The target was the cold-shock protein.

Target sequence: MLVTESKRNEAADMTAAKAIKDIVFSYEKSSMETLENIIQDSVQFHVIEQEMLEREYIPKEVKNFFDHNGTCLYRVSSISYKGKVLSERLVFADTSLLPRHVKKELENECIPVEELVRQLDTRKNILYQGYQPSGHILELFDGCSVESHIYPTRKYQIVSKCKCLFYICEVFHAKHIYEVMECKEKDAKERTFTS

Starting minibinder sequence: SREEEERIIDILYDVTEEEAVEYIEENADSGMSLEEMVDDFADEVRDILEERGEWEAEMEDFLRDFVMFSLIILLFIRNQ

This is the structural model for those sequences.
């Protein structure tokens, strides 16, 4: 009587966790696209820091993805809305594997990695998606400002011809996203209040 | 420790996954602000864990952050 159990189980598969994975951790959409949809407004991309790191300064977690004794490009970038950071991204790249024009665009610190790889034959391999405590984020993002105890996090590599071009770790600042949405709600109320 | 934090996160994730969709369905049109819903749902999750004997004081630091992100995304999905 109770029981199209199979159909109920399909409906129950629509959990909060699944919905969040499908929206936030979908690797088919960029973080900018996702965040613009959530806040319903445009966001800004910024490179915060970029430098070449010697192998001994590359985190152990990252080191195993790259085959060489040399250096990697290290980039920290952010996506923000009116000066409030919504997400941060850590990138390690083996620039020796990149075509010269891609390397130059990366060195100019102008555009997200997603734009650079459109012109390359690459695949994304998912390494992690979930939530990470702030202590882990601080181990990877030297200088990351942490105000929360957990962060939604995704990690992936971009691969061409069985070689890792990029290792990417991305965190979302849920508190800041919440504050932006709350501020927009409050501003809307204030605009209707003209005395 | 890291192992303790991972355990706490797993517990909060499981309860939030079980409860958040129903919470939104029941309360999204209630007139509460986002802040009010975050506080209210966080209290509900704490109450559930207390009733189960699973609440730990260390969870308090994680609870609001976890609830906040879950509700933001689910409200976004609902409003599409």

All structures and outcomes described here were computed rather than measured, with each effect assessed at the predicted interface.

## Step 1: Phe76Ala

Phe76, in the binder's third helix, lay against target Ile23, Asn37 and Ile38. The predicted consequence of Phe76Ala was stronger binding, and the variant became the incumbent.

Ala76 touched only Ile38, and the pose shifted. Binder Leu34 gained target Met181 and a backbone hydrogen bond to Glu185, while binder Phe69 gained target Phe25. Contacts with target Thr15 and Ala17 and a hydrogen bond to His149 were lost. Removing the bulky ring probably let the binder settle more favorably.

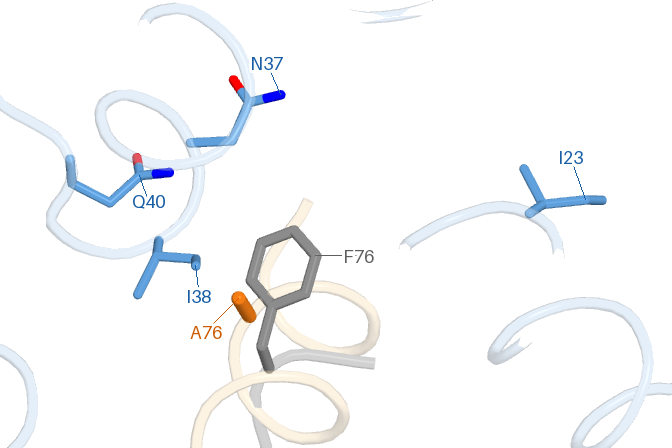
Phe76Ala beside target Ile23, Asn37, Ile38 and Gln40, with the old side chain gray, the new one orange and target residues blue. Only one of the repeated predictions is pictured each time, with dashes for its possible hydrogen bonds; the discussion ignores those that don't recur across predictions.

## Step 2: Glu17Val, Ser33Lys, Phe62Leu

Binder Glu17 formed a salt bridge with target Lys21, Ser33 grazed target Glu185 and Lys189, and Phe62 packed against target His149 and Ile150. These mutations greatly weakened predicted binding and were discarded.

Val17 touched target Ala17 instead, Lys33 made no lasting contact, and Leu62 kept only His149. Losing the salt bridge, the aromatic packing or both may have been responsible.

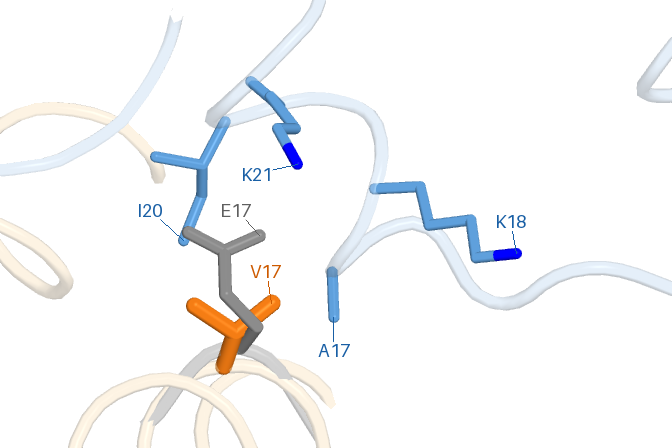
Glu17Val beside target Ala17, Lys18, Ile20 and Lys21.

## Step 3: Glu5Tyr, Met68Arg, Ile77Leu

Binder Glu5 rested on target Pro133, Met68 on target Lys175 and Tyr178, and Ile77 on target Ile20 and Val24. With these mutations, the complex was predicted to form far less readily, and the incumbent stayed.

The variant could not be docked reliably. Arg68 might have been repelled by Lys175, but no contacts were available to support this.

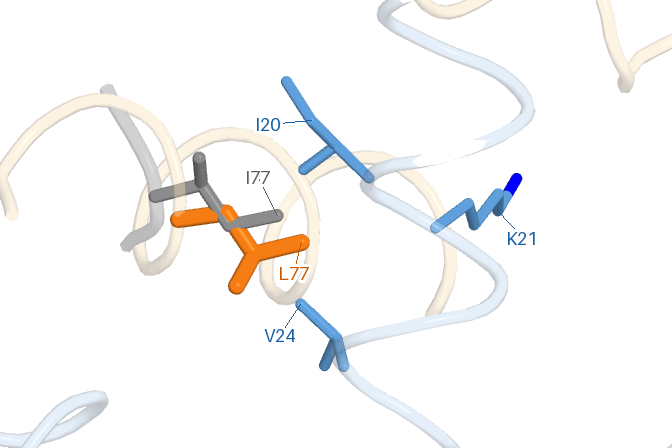
Ile77Leu with target Ile20, Lys21 and Val24.

## Step 4: Asp47Glu, Phe62Tyr, Ile73Val

Binder Asp47 had no lasting target contact, Phe62 lay on target His149 and Ile150, and Ile73 met target Val24 and Ile38. The modelled interface after these mutations was plausibly more stable, and all were carried forward.

Glu47 stayed off the target, and Tyr62 kept both partners of the old ring. Val73 exchanged Ile38 for Ile23, while binder Ile77 lost target Ile20. The smaller valine may have fitted this hydrophobic patch better, though its contribution was not isolated.

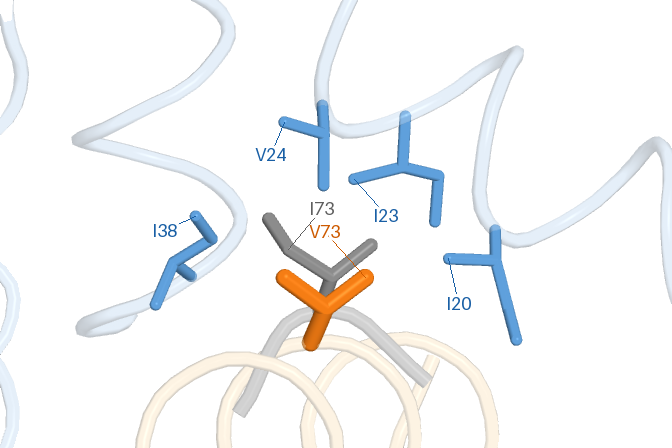
Ile73Val beside target Ile20, Ile23, Val24 and Ile38.

## Step 5: Asp65Glu, Met68Gln

Binder Asp65 hydrogen-bonded to the backbone of target His149 and touched Ile150, while binder Met68 lay on target Tyr178. Introducing the pair raised predicted binding, giving a new incumbent.

Gln68 retained Tyr178. Glu65 packed along target Ser148, His149 and Ile150, hydrogen-bonding to the backbone of the latter two and to the His149 side chain. Its extra methylene probably brought the carboxylate within reach of these partners, making it the likelier source of the gain.

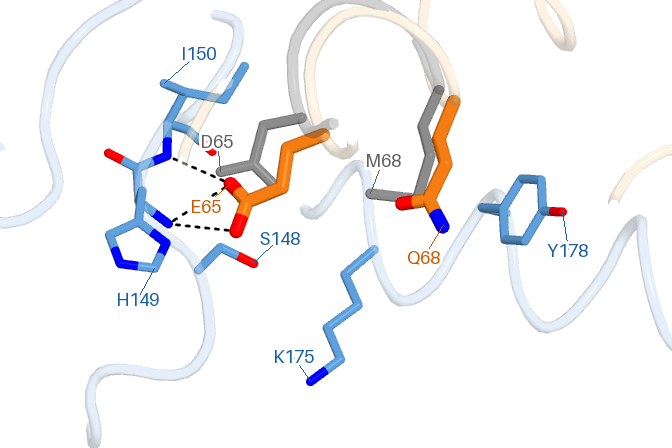
Asp65Glu and Met68Gln beside target Ser148, His149, Ile150, Lys175 and Tyr178.

## Step 6: Asp61Ile, Glu65Asp, Phe66Met

Binder Asp61 touched target His149, Glu65 held target Ser148 through Ile150, and Phe66 lay on target Tyr131 and Ile150. The binder bearing these mutations was predicted to engage far less tightly than the incumbent and was set aside.

Ile61 kept His149, but Asp65 retained only the His149 backbone bond and Ile150 packing. Met66 lost Ile150, and binder Phe69 lost target Tyr131. Both the shorter acid and the thinner packing could have contributed.

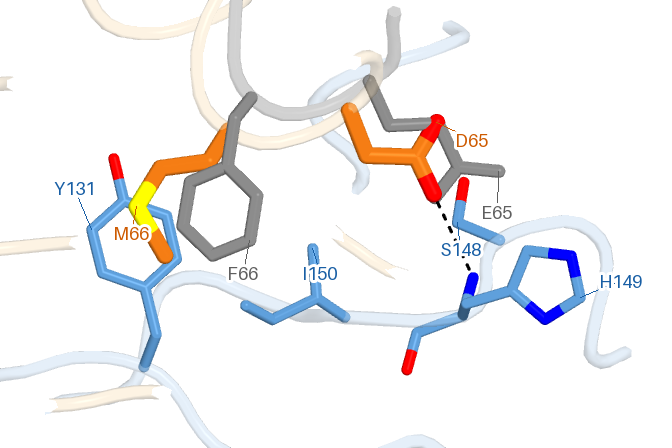
Glu65Asp and Phe66Met beside target Tyr131, Ser148, His149 and Ile150.

## Step 7: Tyr62Ser, Gln68Met, Ile72Trp

Binder Tyr62 covered target His149 and Ile150, Gln68 touched target Tyr178, and Ile72 sat against target Ile177, Tyr178 and Met181. The predicted consequence was much weaker binding, so the incumbent stood.

No dependable binding mode emerged. Since Met68 had been accommodated earlier, suspicion fell on the loss of the ring at 62 or crowding by tryptophan at 72.

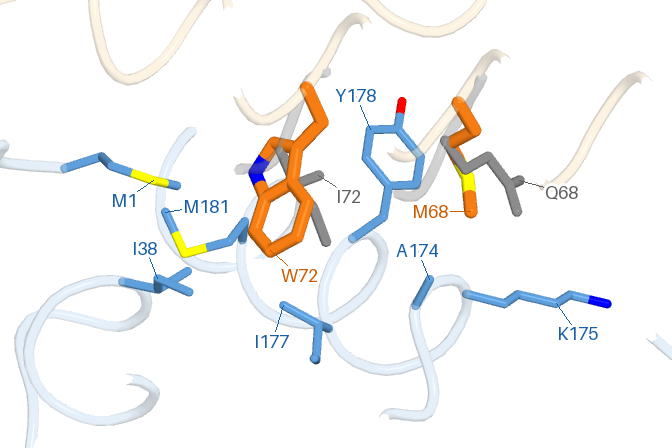
Ile72Trp and Gln68Met with target Lys175, Ile177, Tyr178 and Met181.

## Step 8: Tyr13Glu, Glu35Lys, Ile72Val

Binder Tyr13 touched target Lys21 and Tyr131, Glu35 sat near the like-charged target Glu182, and Ile72 met target Ile177, Tyr178 and Met181. Together the mutations strengthened predicted binding, and this variant became the incumbent.

Glu13 kept Tyr131, Val72 kept Tyr178 and Met181, and binder Leu34 gained Glu182. Lys35 only brushed Tyr178 and Glu182, suggesting relief of repulsion rather than a new salt bridge. The individual effects could not be separated.

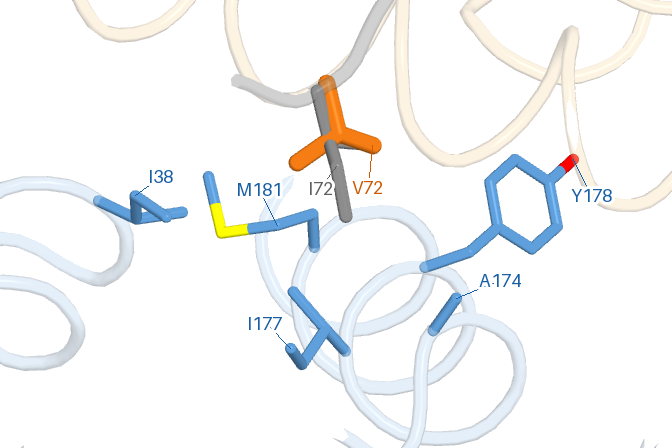
Ile72Val beside target Ile177, Tyr178 and Met181.

## Step 9: Leu34Phe, Val38Trp

In the binder's second helix, Leu34 packed against target Tyr178, Met181 and Glu182 and made a backbone hydrogen bond to Glu185, while Val38 touched Tyr178. With both mutated, the complex was expected to form far less readily, and neither change was kept.

The old contacts persisted, Phe34 added packing on Glu185, and binder Val21 reached target Ile20. The contacts therefore did not explain the loss, although the larger rings may have strained the fit.

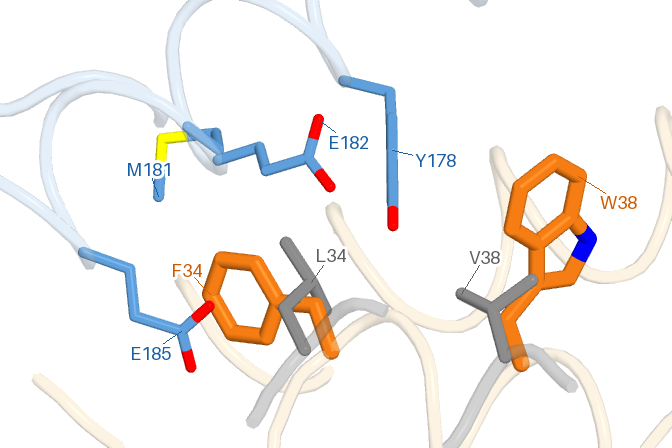
Leu34Phe and Val38Trp beside target Tyr178, Met181, Glu182 and Glu185.

## Step 10: Ser33Thr, Phe66Met

Binder loop residue Ser33 skimmed target Glu185 and Lys189, and Phe66 rested on target Tyr131 and Ile150. The modelled interface after these mutations was plausibly about as stable as before, and the incumbent was retained.

Both new residues kept their predecessors' partners, and binder Glu17 picked up target Ala17 and Lys21. Methionine could apparently supply the hydrophobic packing at 66, suggesting that it alone had not caused the loss in step 6.

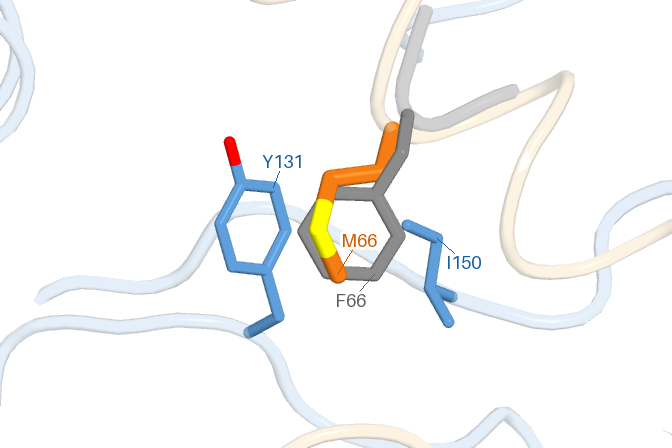
Phe66Met beside target Tyr131 and Ile150.

## Step 11: Glu65Asp, Phe69Met, Leu74Ile

Binder Glu65 bonded to target His149 and Ile150, Phe69 sat among target Val24, Tyr131, Pro152 and Ala174, and Leu74 touched target Ile20. Introducing these mutations sharply lowered predicted binding, and they were dropped.

Ile74 kept Ile20, but Met69 lost Tyr131 and Asp65 retained only its hydrogen bond to the His149 backbone. A new backbone bond between binder Asp61 and His149 apparently did not offset these losses.

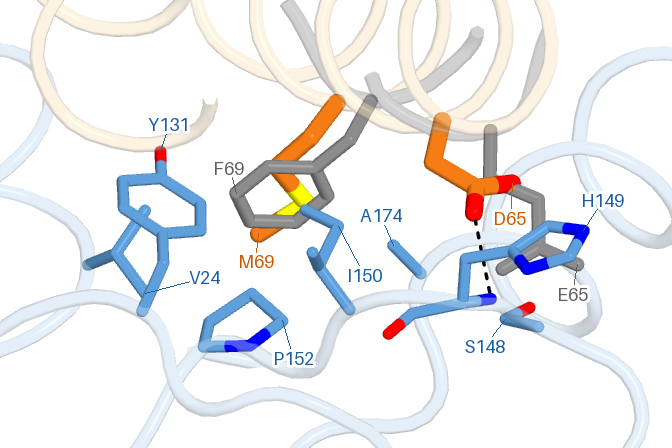
Phe69Met and Glu65Asp beside target Val24, Tyr131, His149, Ile150, Pro152 and Ala174.

## Step 12: Ile9Leu, Glu17Asp, Leu74Asn

Binder Ile9 lay on target Pro133 and Ile150, Glu17 had no persistent partner, and Leu74 met target Ile20. The mutated binder was predicted to engage much less tightly than the incumbent, which remained in place.

Leu9 kept both partners, while neither Asp17 nor Asn74 held a target contact. Binder Asp61 gained a backbone bond to target His149, and binder Leu34 lost target Glu182. Placing a polar amide opposite the nonpolar Ile20 was a plausible cause.

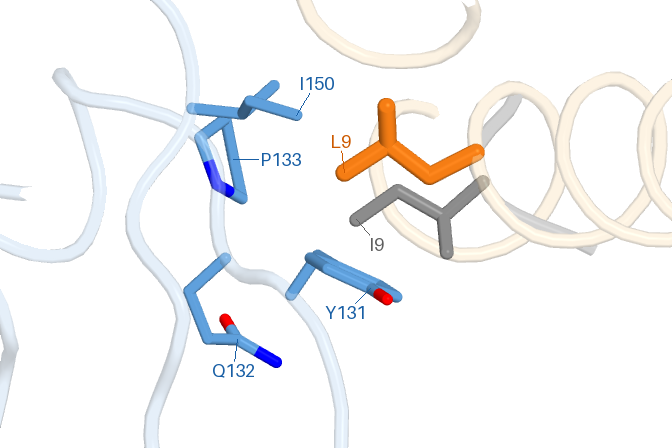
Ile9Leu with target Tyr131, Gln132, Pro133 and Ile150.

## Step 13: Ile9Leu, Glu65Lys, Gln80Glu

Binder Ile9 touched target Pro133 and Ile150, Glu65 bonded to target His149 and Ile150, and the terminal Gln80 grazed target Asn37 and Gln40. The predicted consequence was greatly weakened binding, and the variant was discarded.

Its position on the target was uncertain. Lysine cannot accept hydrogen bonds as a carboxylate does, making Glu65Lys the leading suspect.

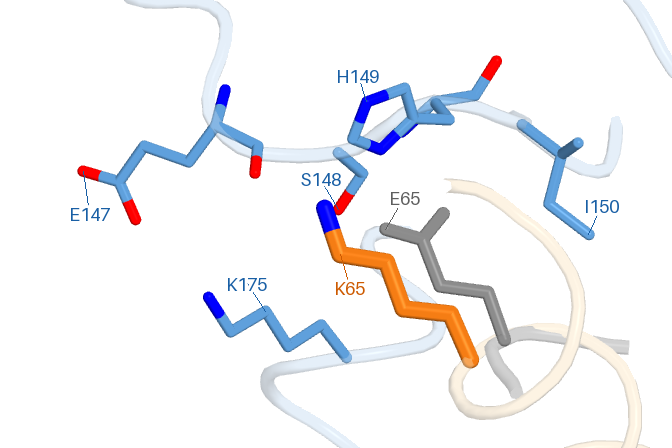
Glu65Lys with target Glu147, Ser148, His149, Ile150 and Lys175.

## Step 14: Glu5Gln, Ser33Gly, Phe66Gln

Binder Glu5 touched target Pro133, Ser33 brushed target Glu185 and Lys189, and Phe66 covered target Tyr131 and Ile150. These mutations markedly weakened predicted binding and were not carried forward.

No reliable pose was obtained. Glutamine at 66, unlike methionine, may have been too polar for this patch, though the other mutations could have contributed.

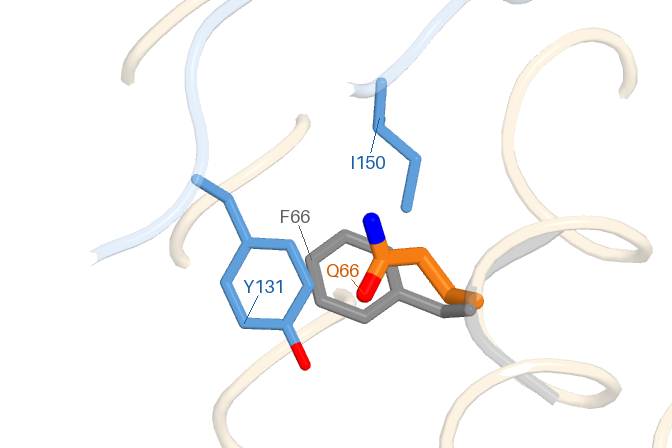
Phe66Gln with target Tyr131 and Ile150.

## Step 15: Phe69Ser

Binder Phe69 linked target Val24, Tyr131, Pro152 and Ala174. With serine in its place, the complex was predicted to form far less readily, so the incumbent stayed.

Ser69 touched and hydrogen-bonded to Tyr131 but lost the other partners. Binder Lys35 gained a backbone bond to target Tyr178. These polar contacts apparently could not compensate for emptying a hydrophobic pocket.

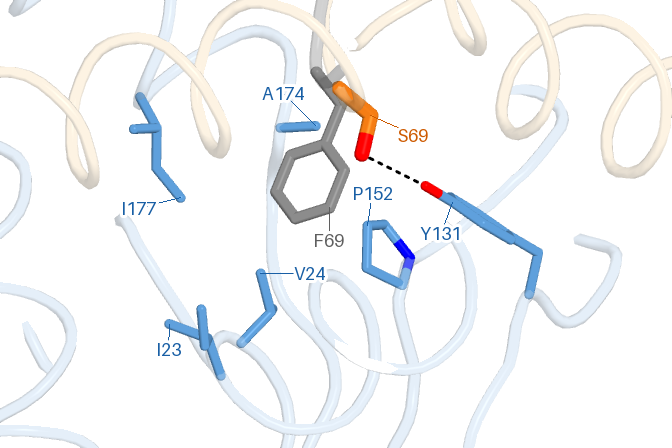
Phe69Ser beside target Val24, Tyr131, Pro152 and Ala174.

## Step 16: Leu34Tyr, Phe69Met

Binder Leu34 lay along target Tyr178, Met181, Glu182 and Glu185, and Phe69 occupied the pocket beside target Tyr131. The modelled interface after these mutations was plausibly far less stable, and neither was adopted.

Tyr34 traded packing on Glu182 for Glu185, binder Lys35 gained a backbone bond to Tyr178, and Met69 again missed Tyr131. Both mutations echoed earlier losses, consistent with a preference for leucine at 34 and a ring at 69.

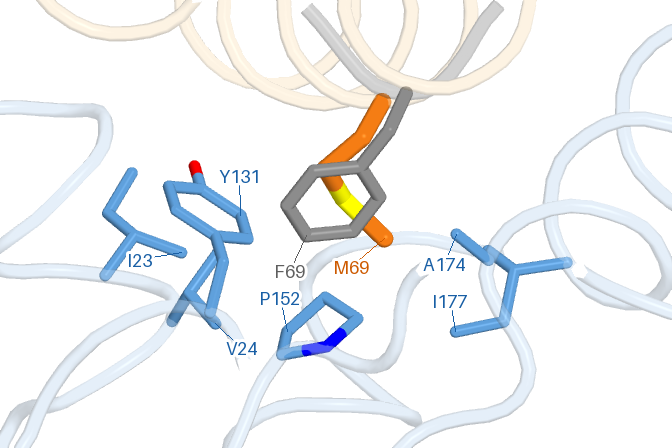
Phe69Met beside target Val24, Tyr131, Pro152 and Ala174.

## Step 17: Glu13Ile, Glu65Phe, Ala76Met

Binder Glu13 touched target Tyr131, Glu65 bonded to target His149 and Ile150, and Ala76 met target Ile38. Introducing these mutations steeply lowered predicted binding, leaving the incumbent unchanged.

The variant could not be placed with confidence. Phe65 could not supply the carboxylate's hydrogen bonds, and Met76 restored bulk where trimming had helped, so either may have contributed.

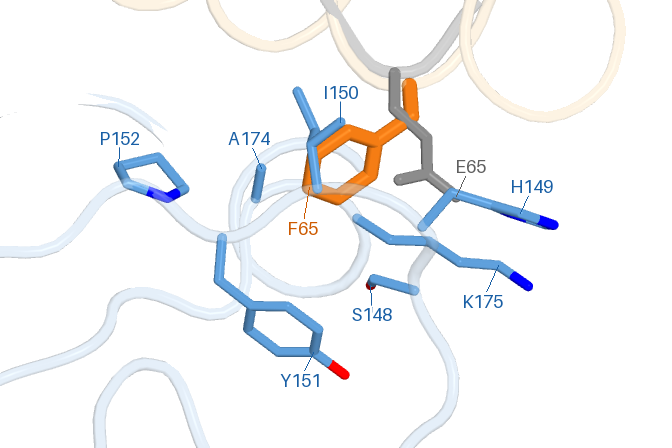
Glu65Phe with target Ser148, His149, Ile150, Pro152 and Lys175.

## The final design

The best design was that of step 8, combining the mutations of steps 1, 4, 5 and 8. Its interface was modelled with confidence, and it was predicted to bind far better than the starting design.

Final sequence: SREEEERIIDILEDVTEEEAVEYIEENADSGMSLKEMVDDFADEVREILEERGEWEAEMEDYLREFVQFSLVVLLAIRNQ

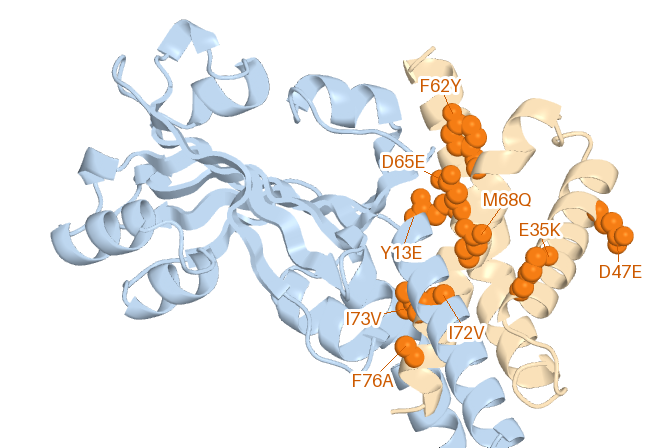
The whole final complex, with the target pale blue, the binder pale orange and side chains that differ from the start as orange spheres.

## What the predictions favored

The binder's third helix carried most of the interface. The predictions favored phenylalanine at 69, filling the pocket of target Val24, Tyr131, Pro152 and Ala174, and glutamate at 65, reaching the His149 and Ile150 backbone. Beside these, they favored an aromatic residue at 62 and a large hydrophobic one, phenylalanine or methionine, at 66.

Further along that helix, compact nonpolar residues were preferred: valine at 72 and 73 and alanine at 76, with Leu74 retained against target Ile20. On the flanks, binder Ile9 covered target Pro133 and Ile150, while Leu34 and Val38 met the target helix bearing Tyr178.

The predictions argued against shortening Glu65 or removing its negative charge, replacing the ring at 69, placing polar residues at 66 or 74, and adding bulk at 34, 38, 72 or 76. An acid at 35, facing target Glu182, also appeared unfavorable. Only Phe76Ala and Phe69Ser were tested alone, so the other preferences were inferred from combined mutations.